Researcher: The target is an integrase DNA-binding domain-containing protein from Gammaproteobacteria, possibly just one domain of it. The site spans a sheet, its loops and nearby helices.

The target sequence is MPLTDTAIRNAKPADKARKQFDGGGLYLEVAPSGGKWWRLKYRYGGKEKRLSLGVYPDVPLKDARERRDEARKLLANDIDPSEHRQAQKAAKEDRVANSFEAGAKVTSLHENRSA

The starting binder is ESFAKRLIKAFSKIYKKSGGNKKILERAIKQIMKEFRENGFKQKYIDGVKTILDEFLSGELDAIEFADNILDVLESAAKNE

Modeller: All structures here are predicted, and each effect on binding is a computational judgement from a model's scoring of the interface, not a measurement.

Researcher: In the binder's third helix, Gly48 only grazes target Trp37. What does G48F do?

Modeller: The design is far superior by the score and becomes the current lead. Phe48 lies against target Ala31, Gly35, Lys36, Trp37 and Val55, probably covering surface that glycine leaves bare.

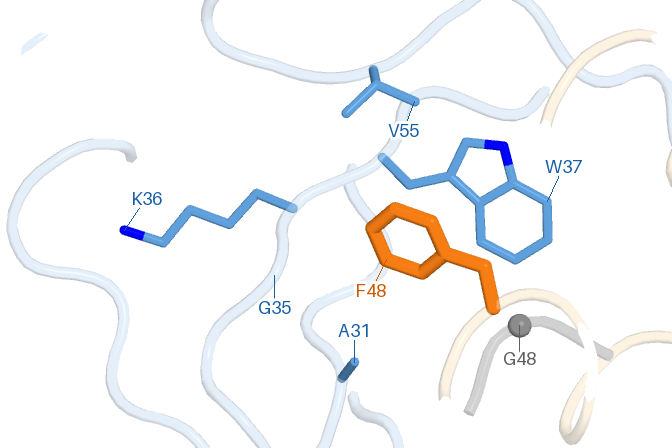
G48F beside target Ala31, Gly35, Lys36, Trp37 and Val55, with the old side chain gray, the new orange and target residues blue. In every panel, a dashed line is a polar contact in that particular model; the text follows the consensus of the predictions, so the two can differ.

Researcher: What about E1L with F48E? Glu1 has no stable contact, while Phe48 covers that patch.

Modeller: That is far inferior by the score, and no reliable pose emerges. A charge probably suits the largely nonpolar patch poorly, though the mutations aren't separated.

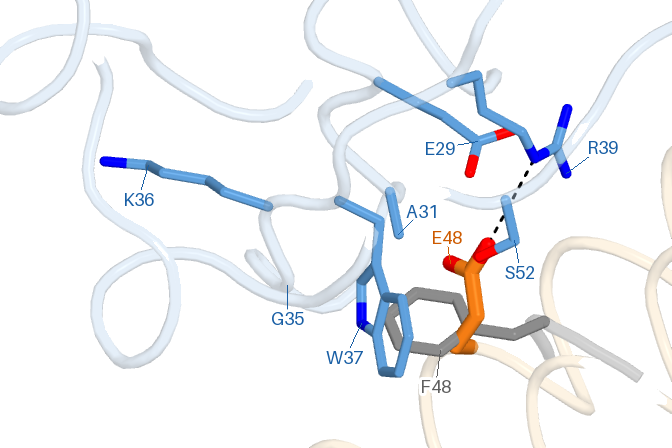
F48E near target Ala31, Gly35 and Trp37.

Researcher: And S12K with D62T? In the first helix, Ser12 touches target Phe100; in a loop, Asp62 pairs with target Lys49.

Modeller: By the score, far inferior. Lys12 pairs with target Glu93, but Thr62 loses its partner and the binder shifts, dropping hydrogen bonds to target Gln86 and Arg50. The new salt bridge apparently cannot compensate.

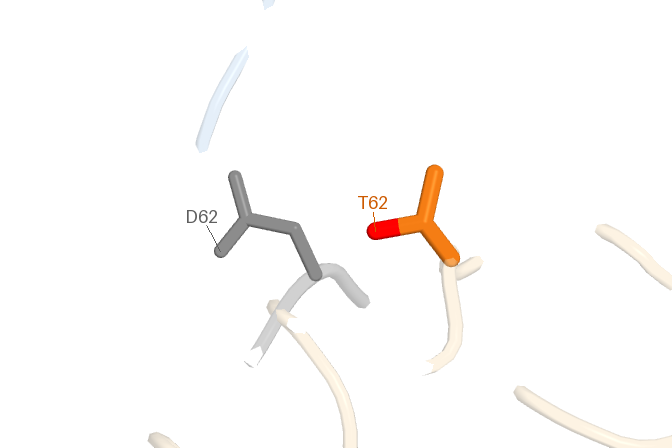
D62T, with no target residue close enough to draw.

Researcher: G20Q changes a loop glycine with no lasting contact, and F48N replaces the ring by target Trp37. How do they fare?

Modeller: They are far inferior by the score. Gln20 finds no partner, Asn48 keeps only target Trp37, and the binder moves. Asparagine seems too small and polar for the patch.

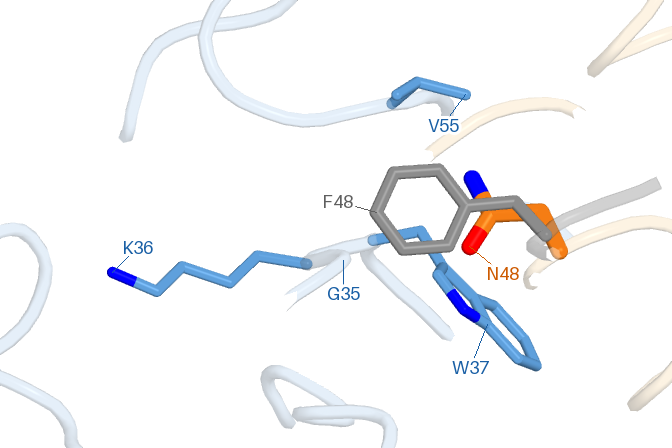
F48N with target Gly35, Lys36, Trp37 and Val55.

Researcher: Take E65M and D68V, in the fourth helix. Glu65 touches target Lys49 and hydrogen-bonds to the target's Arg50 backbone; Asp68 pairs with target Arg85 and touches Gln86.

Modeller: This design is far inferior by the score. Both new residues still touch those partners, but the pose changes, and the hydrogen bond and salt bridge go. Removing two acids from a basic surface may be costly.

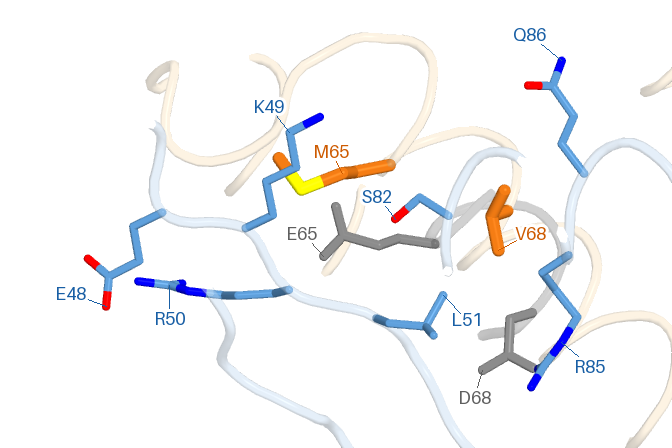
E65M and D68V near target Lys49, Arg50, Arg85 and Gln86.

Researcher: What of D47V with F48Q? Asp47 touches target Ala31 and hydrogen-bonds to Ser33, beside the patch Phe48 covers.

Modeller: Far inferior by the score, with no dependable pose. Valine's side chain cannot hydrogen-bond and glutamine lacks a ring, so either could be responsible.

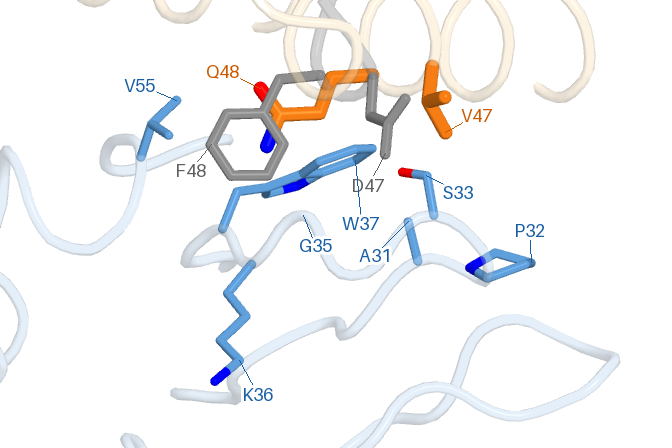
D47V and F48Q near target Ala31, Ser33 and Trp37.

Researcher: Suppose D68V comes with K9R and S12Q. Lys9 has no stable contact, Ser12 touches target Phe100, and Asp68 pairs with target Arg85.

Modeller: The combination is superior by the score, and all three carry forward. In a shifted pose, Val68 rests on target Ser82, Arg85 and Gln86. Gln12 and binder Lys16 reach target Glu93, while Arg9 stays free. Valine is evidently tolerated at 68, so the earlier loss may owe more to E65M.

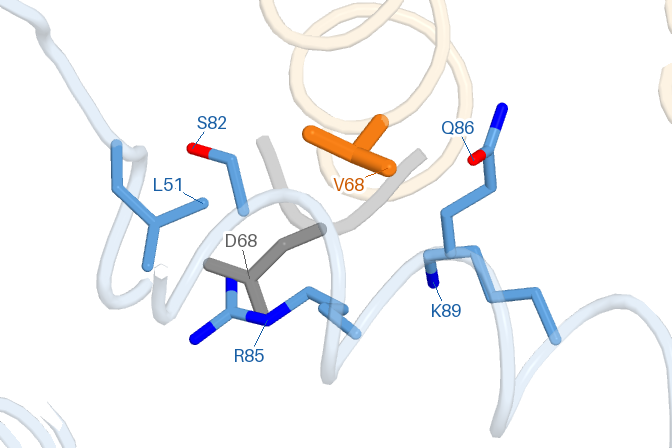
D68V near target Ser82, Arg85 and Gln86.

Researcher: How about Y15K, E55V and I64V? Tyr15 hydrogen-bonds to target Gln86, Glu55 pairs with target Arg39 and Arg50, and Ile64 touches target Ser82, Glu83 and Gln86.

Modeller: By the score they are far inferior, and the pose is uncertain. Losing the acid between two arginines is a plausible cause, but three contact residues change together.

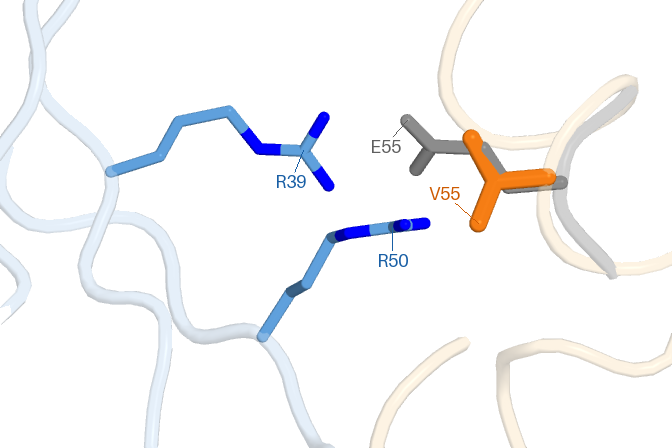
E55V with target Arg39 and Arg50.

Researcher: Lys13 touches target Leu109, and Lys44 touches target Gly35. What follows from K13R with K44Q?

Modeller: A design superior by the score, and now the current lead. Gln44 keeps that contact and Arg13 has no stable one. The contacts don't explain the gain, though less positive charge near the basic sheet might help.

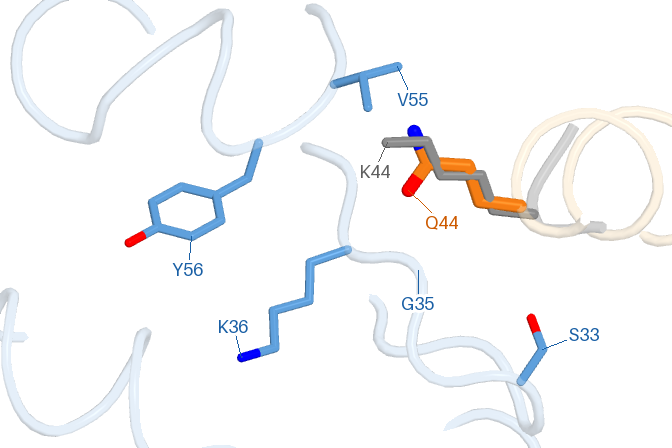
K44Q near target Ser33, Gly35 and Lys36.

Researcher: And K5Q with K16R? Lys5 has no regular partner, and Lys16 pairs with target Glu93.

Modeller: Superior by the score, so both stay. Gln5 remains free, Arg16 keeps the salt bridge, and binder Phe48 regains target Ala31. Arginine's broad charged group may pair better, but its effect isn't isolated.

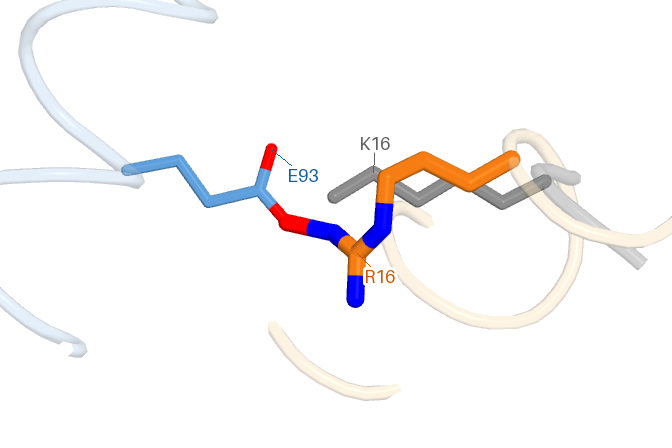
K16R with target Glu93.

Researcher: Consider Q43M and F48V. Gln43 touches target Ser33; Phe48 covers target Ala31, Gly35, Trp37 and Val55.

Modeller: The pair is far inferior by the score. The binder shifts, Met43 loses contact, and Val48 reaches only target Trp37 and Val55. Being hydrophobic seems insufficient at 48.

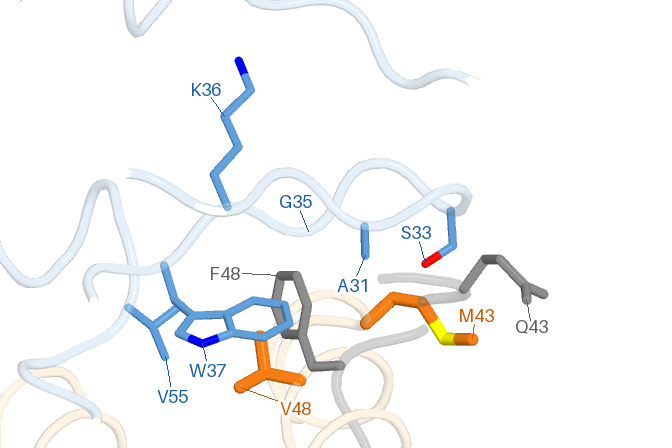
Q43M and F48V near target Ser33, Trp37 and Val55.

Researcher: Arg13 has no stable contact. What does R13V do alone?

Modeller: It is about level by the score and isn't kept. Valine finds no partner either, suggesting this side chain matters little.

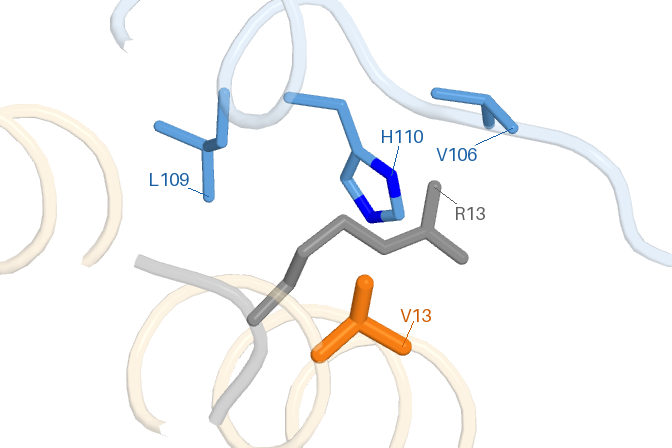
R13V near target Val106, Leu109 and His110.

Researcher: In the binder's loop, Glu60 lies against target Arg50 in a salt bridge. What about E60P?

Modeller: That is inferior by the score. Pro60 makes a backbone hydrogen bond to target Lys47, which probably doesn't repay the lost charge pair.

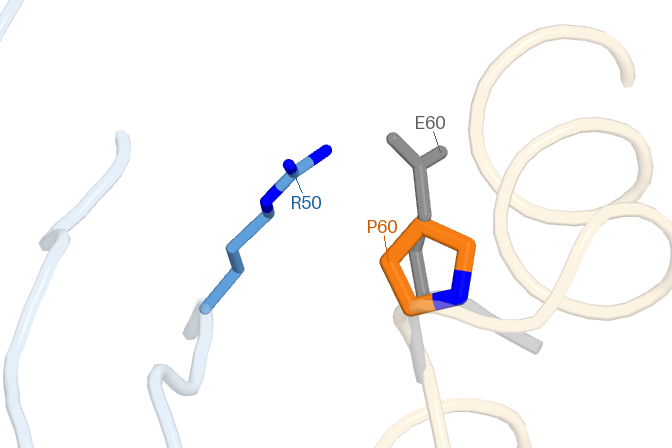
E60P with target Arg50.

Researcher: And R9Q with E60Y? Arg9 has no stable contact, and Glu60 has that bridge to target Arg50.

Modeller: Also inferior by the score. Gln9 touches target Val96, but Tyr60 only brushes target Glu48 and Arg50. Both replacements at 60 suggest the acid matters.

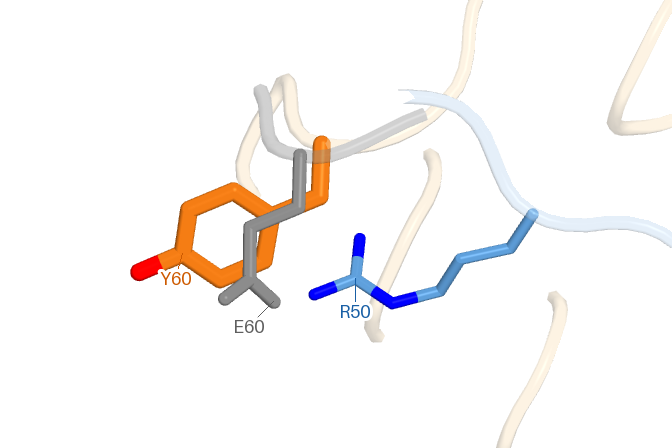
E60Y with target Arg50.

Researcher: Asp62 pairs with target Lys49, while Ala67 has no regular partner. How do D62S and A67N fare?

Modeller: By the score, the design is inferior. Ser62 loses the bridge, Asn67 grazes target Gln86, and the binder shifts, losing its contacts with target Glu93. As with D62T, the missing acid is a suspect.

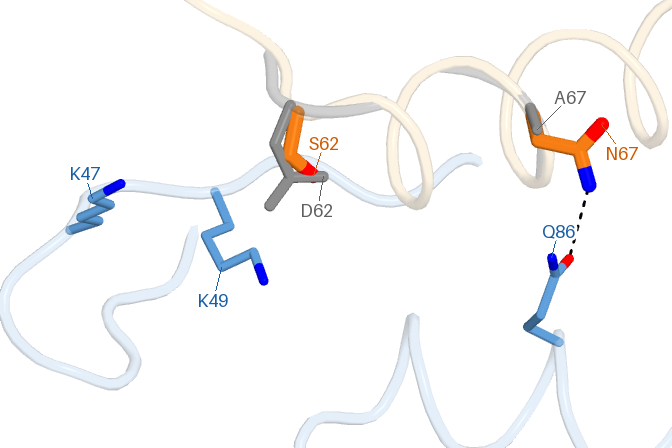
D62S and A67N near target Lys47, Lys49 and Gln86.

Researcher: What about E38W with V73F? Glu38, in the second helix, has no stable contact; Val73, in the fourth, rests on target Trp37.

Modeller: They are far inferior by the score. Trp38 finds nothing, Phe73 meets target Val55 instead, and the shifted binder's Phe48 loses target Ala31 and Gly35. A second ring may crowd the patch.

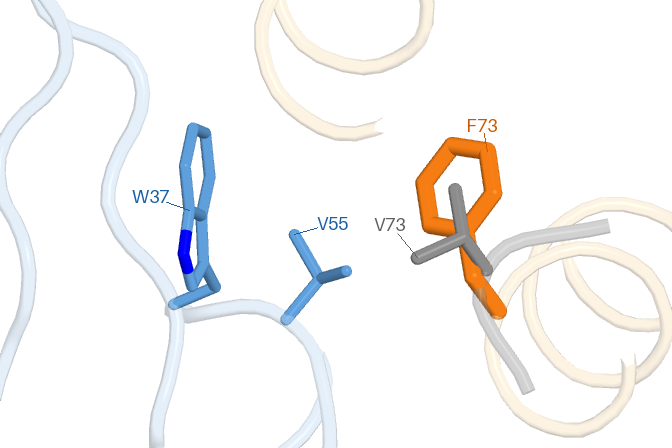
V73F with target Trp37 and Val55.

Researcher: And F48I with N80H? Phe48 spans the patch around target Trp37, and Asn80 hydrogen-bonds to target Asp58.

Modeller: Far inferior by the score. Ile48 touches only target Trp37, and His80 loses the hydrogen bond. Though 48 isn't changed alone, a branched chain again seems unable to match the flat ring.

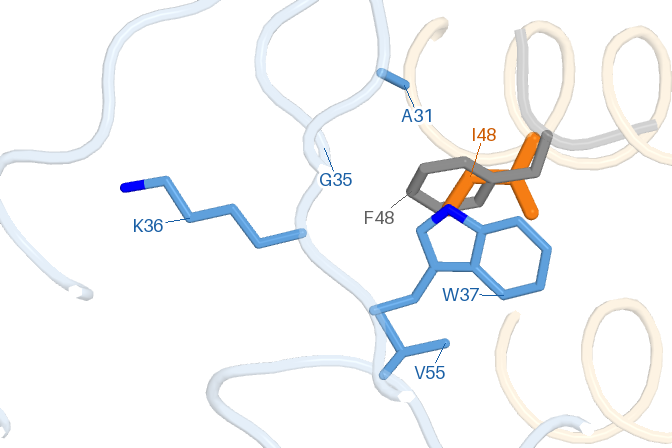
F48I near target Ala31, Gly35, Trp37 and Val55.

Researcher: Take R9W with L61F. Arg9 has no stable contact, and the loop's Leu61 leans on target Arg50.

Modeller: The result is inferior by the score. Trp9 touches target Val96 and Phe61 keeps target Arg50, while binder Ile64 loses target Ser82. The contacts offer no clear explanation.

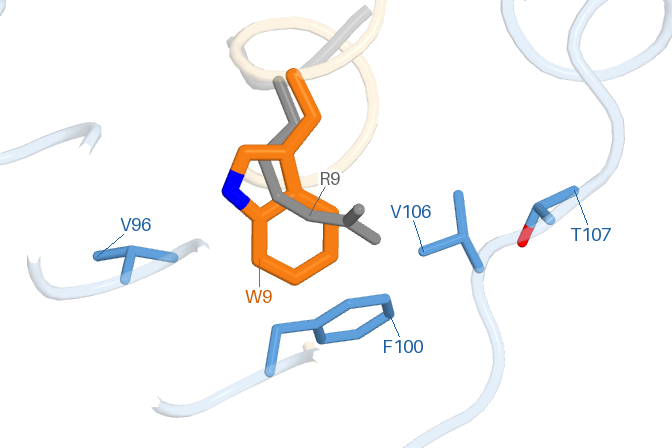
R9W near target Val96, Phe100 and Val106.

Researcher: Binder Ile52 and Val73 both rest on target Trp37. What do I52A and V73I do?

Modeller: Together they are superior by the score and become the current lead. Ala52 only grazes target Trp37, while Ile73 stays against it. Binder Asn69 gains target Trp37 and a hydrogen bond to Arg39, though binder Asp72 loses target Arg85 and Lys89. Redistributing bulk may seat the helices better.

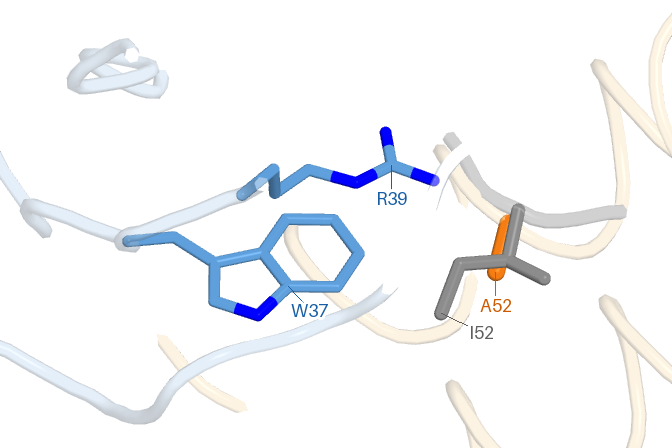
I52A with target Trp37 and Arg39.

Researcher: Which design is best overall?

Modeller: That one, far superior to the start by the score, with a confidently predicted interface. It carries K5Q, K9R, S12Q, K13R, K16R, K44Q, G48F, I52A, D68V and V73I.

Its sequence is ESFAQRLIRAFQRIYRKSGGNKKILERAIKQIMKEFRENGFKQQYIDFVKTALDEFLSGELDAIEFAVNILDILESAAKNE

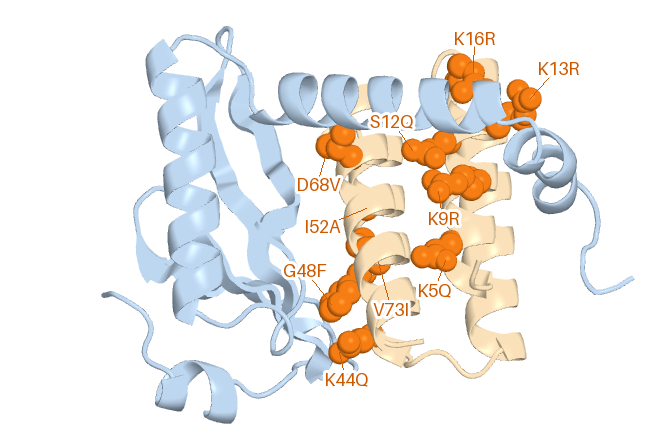
The final complex, with the target pale blue, the binder pale orange and side chains that differ from the start as orange spheres.

Researcher: So what does this target want from a binder?

Modeller: Above all, the predictions favor phenylalanine at binder position 48, covering the target's Trp37 patch, with alanine at 52 and isoleucine at 73 as a pair. They favor acids at 55, 60, 62 and 65, facing target Arg39, Lys49 and Arg50, and retain the hydrogen bonds of binder Asp47, Asn69 and Asn80. Against the target's helices, the best design has nonpolar Ile64 and Val68, with Arg16 meeting target Glu93.

They disfavor small, branched or polar residues at 48, removing those acids, and probably a ring at 73. Most mutations come in groups, so the firmest predicted lessons are the ring at 48 and the acid at 60.